Engineer: The target is a Knr4/Smi1-like domain-containing protein from Gammaproteobacteria, with this sequence: MSNLIKDLEHLLEKLPIDYKNALLSGSVFEADFKDDEEHWYSPFILWSKEEVESYQPDYGSELSSYLAIGSNGGGETYLLNLIDESVSVCDLIAGKDSLEYVAQNYSELLALLNN

The starting design is a 69-residue minibinder: QEEDEELLEALMEAFEEFLNGKMSSDAFYHMLLPIYREASDNEDARQLVEFLYDFVTIFFRERRRRRRR

Predicted structure:
């Protein structure tokens, strides 16, 4: 519990460089997806380092290859796949069975957002 | 029974903090999730947590729509 920073440090070598740079620079923001329709993924809310560390224990072993990095504020969580760098979204209660592909990597996810 | 009352009181206190803007929806969801998982054999508790999940989702989306306008 007191070693939340140590937990992310254990993962640092596994993080895609584009997300790692954002995390280490303290990037936090909220943005809508560029598609104007009521996109059920919107908004994308990027979590702070502290939030990422605090919330990970809740994701369990079935999502062990993923790192939760943000949410839409409405019960859906964005997950970075540490094996292939892709970003998916899932419903927090439904978990793995609700995974849906969003982007090829963190940089491509950002390209989907306004500004 | 005392455990149930303490849990209910804690949930209502956290929910009030969320409604008053003192707790984020993400923080509230992550407080609920372990309760949901531990309640695997108590269908009433699971249904209550699911209800709170849905309510917070609707409340967040409504509050966000007003801010966007």
């Amino acid at each position: 519990m007191s070693n939340l920073i140590k937990d992310l440090e254990h993962l640092l070598e596994k993080l895609p460089i584009d997300y790692k740079n954002a995390l280490l620079s303290g990037s936090v923001f909220e943005a809508d997806f560029k598609d104007d329709e009521e996109h059920w993924y919107s908004p994308f809310i990027l979590w702070s380092k502290e939030e990422v560390e605090s919330y990970q224990p809740d994701y369990g072993s079935e999502l062990s290859s993923y790192l939760a990095i943000g949410s839409n504020g409405g019960g859906e969580t964005y997950l970075l796949n540490l094996i292939d760098e892709s970003v998916s979204v899932c419903d927090l209660i439904a978990g793995k069975d609700s995974l849906e592909y969003v982007a090829q990597n963190y940089s491509e996810l950002l390209a989907l957002l306004n500004n | 029974q005392e455990e149930d009352e303490e849990l209910l009181e804690a949930l209502m206190e956290a929910f009030e903090e969320f409604l008053n803007g003192k707790m984020s929806s993400d923080a509230f969801y992550h407080m609920l999730l372990p309760i949901y998982r531990e309640a695997s054999d108590n269908e009433d508790a699971r249904q209550l947590v699911e209800f709170l999940y849905d309510f917070v989702t609707i409340f967040f989306r409504e509050r966000r729509r007003r801010r966007r306008r």

What site does it cover?

Analyst: It lies across the target's Gly73 to Gly75 loop. Binder helix 2 also meets target Trp47, Tyr55 and Asp58, helix 3 reaches target Pro43, Glu30 and Asp32, and both touch target Leu92 and Ile93. The structures and binding effects here, however plausible, are computed rather than measured. Each candidate is compared with its parent, the best design so far.

Engineer: What comes of changing binder alanine 27 to isoleucine and tyrosine 29 to leucine in helix 2, with arginine 64 to tyrosine in helix 3?

Analyst: Computed binding goes down. In the parent, Ala27's backbone hydrogen-bonds to target Tyr55, Tyr29 covers target Gly74, Gly75 and Leu92, and Arg64 forms salt bridges with target Glu30 and Asp32. The candidate cannot be placed reliably, so the cause is unclear.

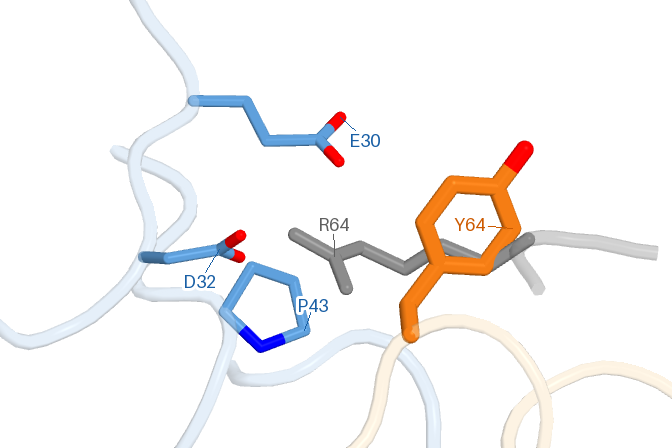
Arginine 64 to tyrosine is overlaid on the parent's pose, old side chain gray and new orange, with target Glu30, Asp32 and Pro43 in blue. Only one of the repeated predictions is pictured each time, with dashes for its possible hydrogen bonds; only those that persist from model to model count as bonds in the text.

Engineer: How about alanine 27 to valine, tyrosine 36 to phenylalanine and arginine 37 to serine, all in helix 2?

Analyst: This is predicted to bind worse, with no dependable pose. The parent's Tyr36 touches target Ile93, and its Arg37 hydrogen-bonds to the backbone of target Asp58. Serine may fall short of that partner, and valine generally suits helices less than alanine does.

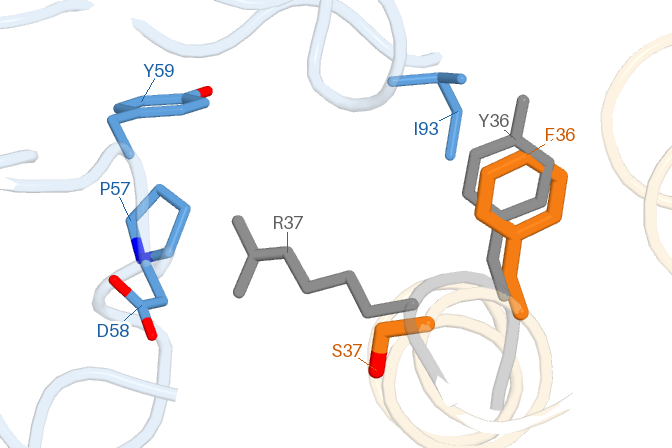
Tyrosine 36 to phenylalanine and arginine 37 to serine appear with target Asp58, Tyr59 and Ile93.

Engineer: And histidine 30 to glutamate, alone in helix 2?

Analyst: Computed binding goes down. Binder His30 nestles against target Trp47, Tyr55 and Asp58 and hydrogen-bonds to target Tyr59. Glutamate's placement is uncertain, but the nearby aspartate could repel it.

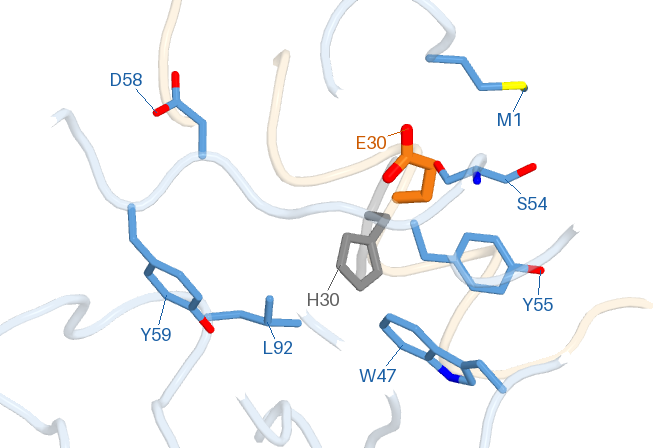
Histidine 30 to glutamate is shown among target Trp47, Tyr55, Asp58 and Tyr59.

Engineer: What about leucine 33 to alanine in helix 2, with threonine 57 to lysine and arginine 64 to tyrosine in helix 3?

Analyst: Computed binding goes up sharply, and this becomes the parent. Binder Ala33 keeps leucine's contact with target Leu92 but no longer touches Asp58. Binder Lys57 trades threonine's hydrogen bond to target Gly74 for a salt bridge with Asp91. Binder Tyr64 gives up arginine's salt bridges, hydrogen-bonds to target Asp32 and spreads across Tyr41, Ser42 and Pro43. Binder Arg37 and Arg67 also gain salt bridges to target Asp58 and Glu30, respectively. No single mutation can take the credit.

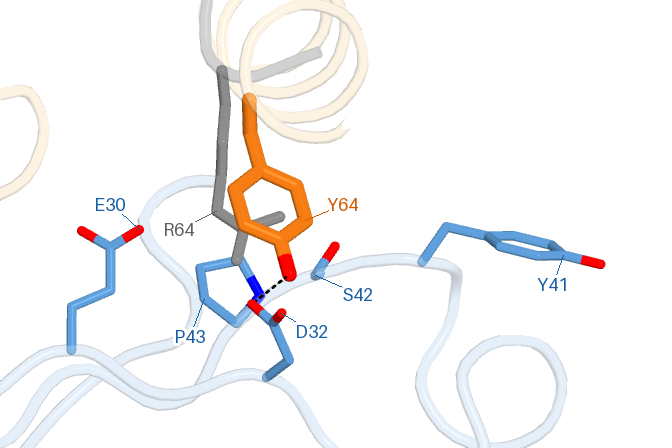
Arginine 64 to tyrosine is drawn with target Glu30, Asp32, Tyr41, Ser42 and Pro43.

Engineer: From that parent, what does tyrosine 64 to aspartate do?

Analyst: The candidate is predicted to bind far worse, and its pose is unresolved. Aspartate probably cannot replace the ring's packing on target Tyr41 through Pro43, and it would bring negative charge toward target Asp32.

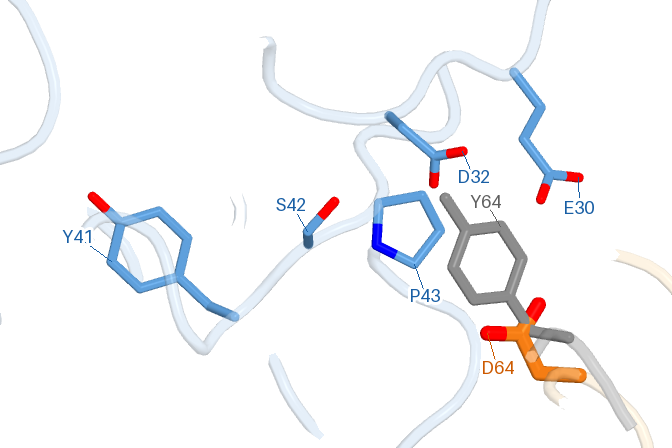
Tyrosine 64 to aspartate appears with target Asp32, Tyr41, Ser42 and Pro43.

Engineer: Suppose we change tyrosine 36 to aspartate and, in helix 3, arginine 65 to histidine?

Analyst: Computed binding goes down. The binder's new aspartate still touches target Ile93, though a charged group is a poor partner for that hydrophobic side chain. Binder His65 loses arginine's contact with target Tyr41. Either change could matter.

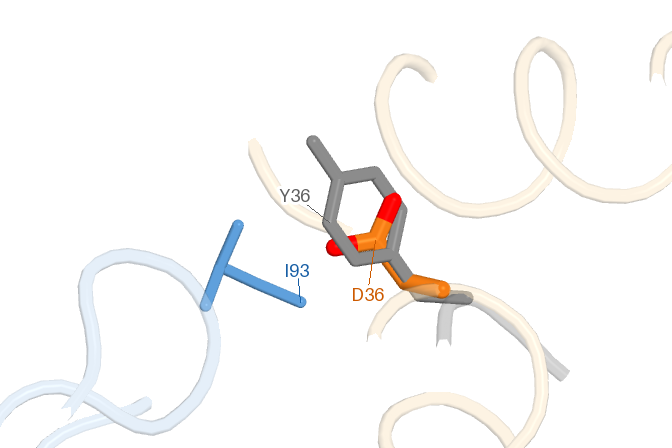
Tyrosine 36 to aspartate is shown beside target Ile93.

Engineer: What about lysine 57 to asparagine by itself?

Analyst: It is predicted to bind much worse. Binder Asn57 still touches target Gly74 and adds a hydrogen bond to its backbone, but the salt bridge to target Asp91 disappears and the binder shifts. That suggests lysine's reach and charge are worth more than the added bond.

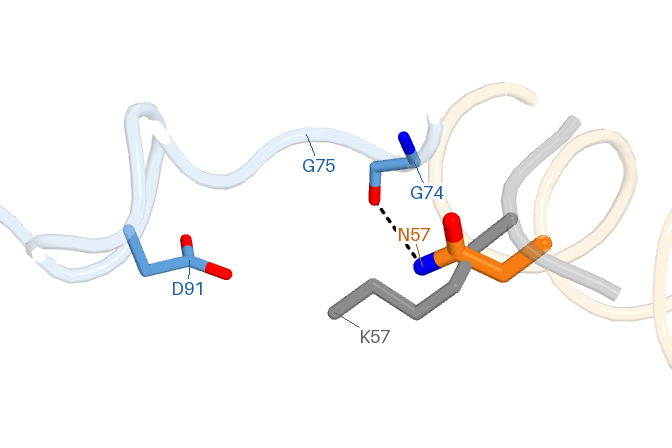
Lysine 57 to asparagine is drawn with target Gly74, Gly75 and Asp91.

Engineer: And phenylalanine 60 to glutamate, in helix 3?

Analyst: Computed binding is about level, so the parent stays. Binder Glu60 keeps the contact with target Gly73 and loses the one with Pro43, while helix 2's contacts rearrange. The ring seems dispensable in this setting.

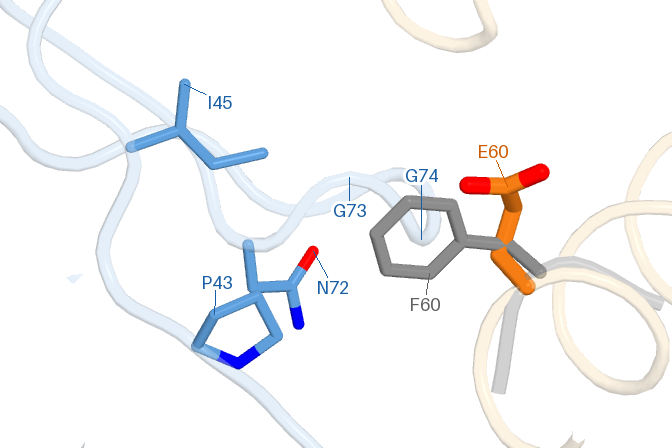
Phenylalanine 60 to glutamate appears with target Pro43, Ile45 and Gly73.

Engineer: How do arginine 61 to glutamine and tyrosine 64 to glutamate fare together in helix 3?

Analyst: Computed binding goes down. The parent's Arg61 only grazes target Trp40 and Ser42, whereas its Tyr64 rests against that loop. Neither replacement holds a lasting contact, and the binder moves. Losing the tyrosine is the likelier cause, given the aspartate result there.

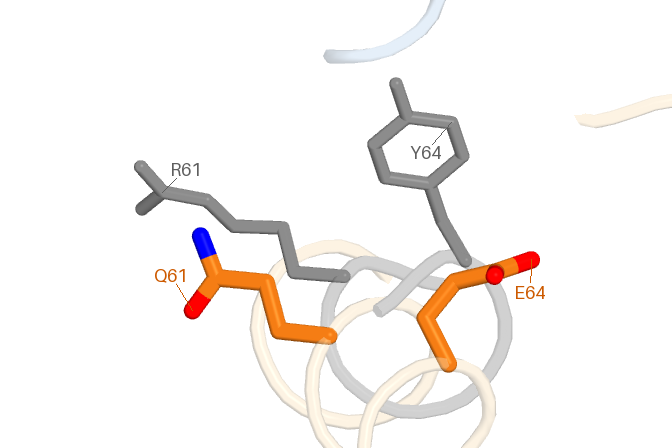
Tyrosine 64 to glutamate and arginine 61 to glutamine are shown with the parent overlaid on the candidate's pose.

Engineer: What of phenylalanine 60 to tyrosine, arginine 61 to lysine and tyrosine 64 to arginine?

Analyst: That combination is predicted to bind far worse. Binder Tyr60 exchanges packing against target Pro43 for a hydrogen bond to Glu30, and binder Lys61 finds no stable partner. Binder Arg64 regains salt bridges to target Glu30 and Asp32 but leaves Tyr41 and Ser42. Charge pairing may be no substitute for ring packing here, though the mutations are not separated.

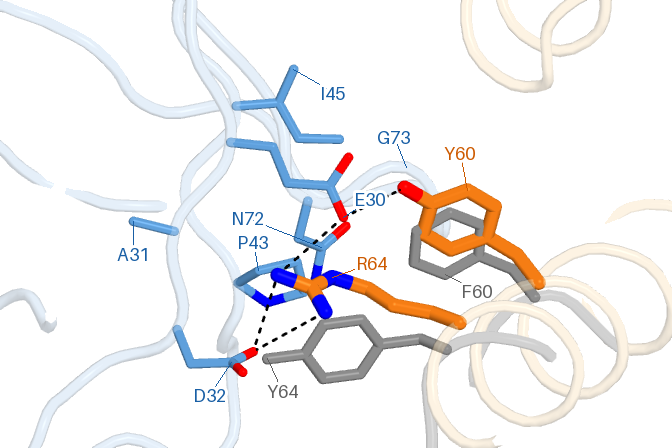
Tyrosine 64 to arginine and phenylalanine 60 to tyrosine appear with target Glu30, Asp32, Pro43 and Gly73.

Engineer: And alanine 33 to serine, tyrosine 36 to phenylalanine and arginine 65 to leucine?

Analyst: Computed binding goes down steeply. In the parent, these positions touch target Leu92, Ile93 and Tyr41, respectively. Polar serine may sit poorly against the target's leucine, but without a trustworthy pose that remains a guess.

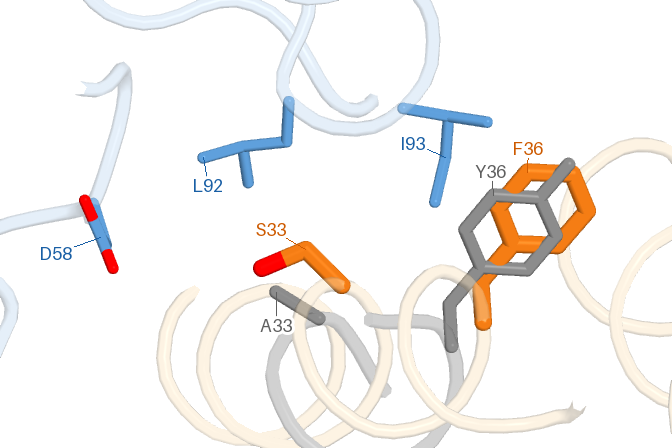
Alanine 33 to serine and tyrosine 36 to phenylalanine are drawn with target Asp58, Leu92 and Ile93.

Engineer: What happens with serine 25 to threonine in helix 2, plus phenylalanine 60 to tyrosine and arginine 65 to lysine?

Analyst: The candidate is predicted to bind much worse. Yet the replacements keep their partners: threonine hydrogen-bonds to the backbone of target Gly73, tyrosine meets target Pro43 and Gly73, and lysine touches target Tyr41. Binder His30 lets go of target Asp58 and Tyr59, but much the same happens with glutamate at position 60 at no clear cost. The contacts do not explain this drop.

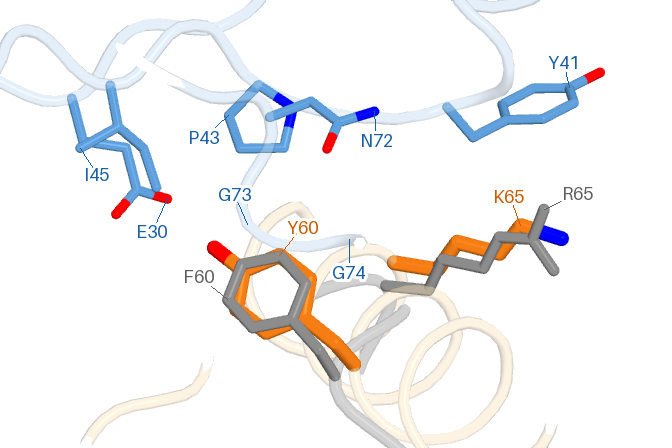
Phenylalanine 60 to tyrosine and arginine 65 to lysine appear with target Tyr41, Pro43 and Gly73.

Engineer: How about tyrosine 36 to isoleucine with tyrosine 53 to histidine, the latter in helix 3?

Analyst: Computed binding is essentially unchanged, and the parent is kept. Both new side chains still touch target Ile93. Binder His53 lacks tyrosine's hydrogen bonds to target Gly75 and Asp91, and binder Tyr64 slips off target Tyr41 and Ser42. Those contacts may be dispensable here, or the isoleucine may compensate.

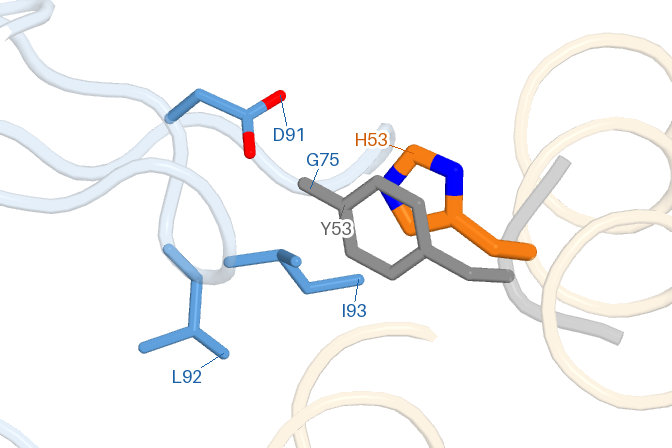
Tyrosine 53 to histidine is shown with target Gly75, Asp91, Leu92 and Ile93.

Engineer: And phenylalanine 60 to asparagine with tyrosine 64 to valine?

Analyst: Computed binding goes down a long way, and no reliable pose emerges. The binder loses both rings that lie against target Pro43. Since position 60 tolerates glutamate, the short, branched valine is the stronger suspect.

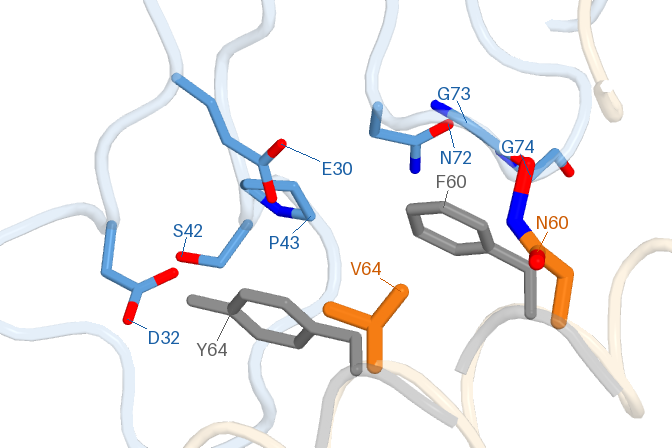
Tyrosine 64 to valine and phenylalanine 60 to asparagine are drawn with target Asp32, Pro43 and Gly73.

Engineer: What does arginine 65 to leucine do alone?

Analyst: It is predicted to bind better and is carried forward. Like arginine, leucine rests against target Tyr41, so no new contact explains the gain. A compact hydrophobic side chain may suit that ring better than a flexible, charged one. The earlier drop involving this leucine therefore probably depends on the accompanying mutations.

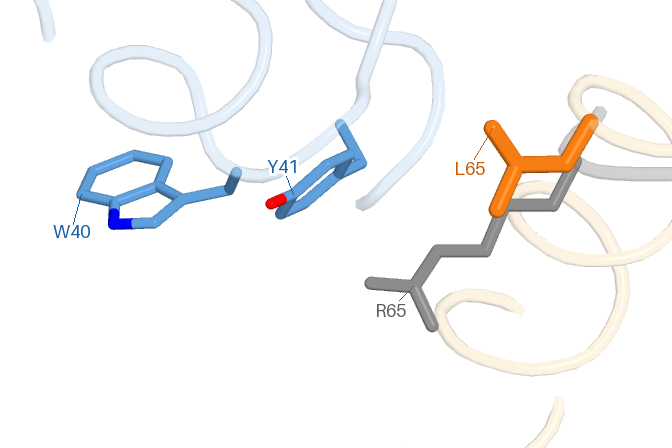
Arginine 65 to leucine appears beside target Trp40 and Tyr41.

Engineer: What about alanine 27 to tryptophan, with arginine 68 to glutamate at the end of helix 3?

Analyst: Computed binding goes down sharply. Binder Trp27 leans on target Tyr55 in place of alanine's backbone hydrogen bond. Binder Glu68 loses arginine's salt bridges to target Asp32 and Asp36 and puts a negative charge near the former. The charge reversal is a plausible cause, although tryptophan's bulk may contribute.

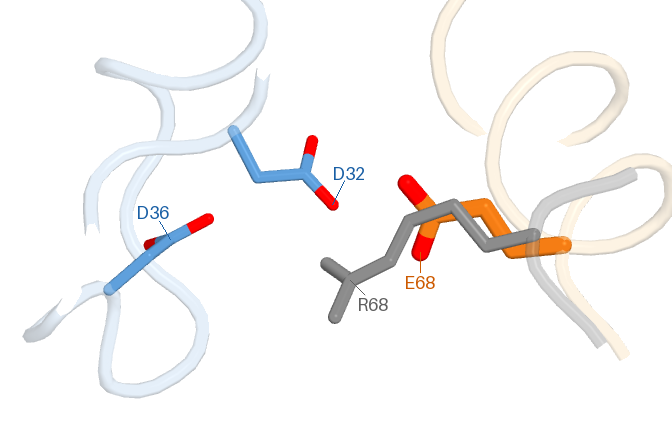
Arginine 68 to glutamate is shown with target Asp32 and Asp36.

Engineer: And alanine 27 to phenylalanine with tyrosine 29 to phenylalanine?

Analyst: Computed binding goes up, and both mutations are kept. Binder Phe27 replaces the backbone hydrogen bond with packing against target Tyr55. Binder Phe29 stays over target Gly74 and Gly75, where the absence of side chains lets a ring lie close, and also reaches target Leu92. Binder Leu32 now meets target Ile93, while binder His30 leaves target Trp47, Asp58 and Tyr59 for a hydrogen bond to Ser54's backbone. Broader hydrophobic packing may explain the pair's gain.

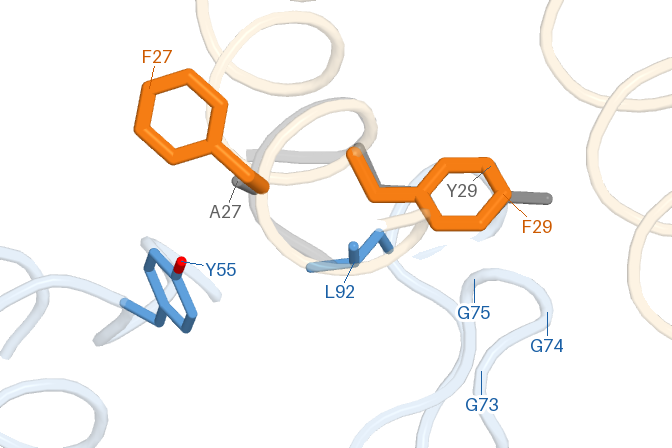
Tyrosine 29 to phenylalanine and alanine 27 to phenylalanine appear with target Tyr55, Gly74, Gly75 and Leu92.

Engineer: Which design is best overall?

Analyst: That one, which is predicted to bind far better than the start. It carries Phe27, Phe29, Ala33, Lys57, Tyr64 and Leu65, and its sequence is: QEEDEELLEALMEAFEEFLNGKMSSDFFFHMLAPIYREASDNEDARQLVEFLYDFVKIFFRERYLRRRR

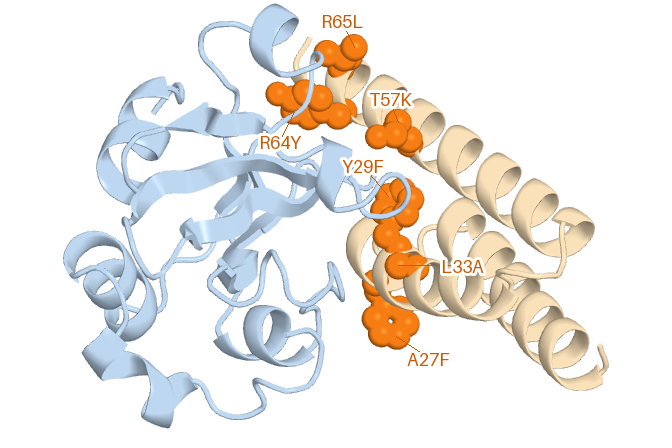
The whole final complex shows the target in pale blue and the binder in pale orange, with side chains that differ from the start as orange spheres.

Engineer: So what does this target want from a binder?

Analyst: On binder helix 3, the predictions favor a long, positive Lys57 for target Asp91, an aromatic Tyr64 that covers target Pro43 and hydrogen-bonds to Asp32, and a hydrophobic Leu65 against target Tyr41. Single mutations support each of these. Binder Arg67 and Arg68 add positive charge opposite target Glu30, Asp32 and Asp36.

On helix 2, they favor Phe27 and Phe29 against the target's Tyr55 and glycine loop, with a small Ala33 beside target Leu92, though that evidence comes only from combinations. Binder Ser25 keeps its hydrogen bond to target Gly73, and binder Asp26, which is never varied, bonds to target Trp47 and Ser71. Binder positions 36 and 53 pack around target Ile93 and allow some variation, as does position 60.

The predictions argue against acidic side chains at binder positions 30 and 64, and probably 68, all of which lie near target acids. They also argue against a short, neutral residue at 57 and against giving up the ring at 64.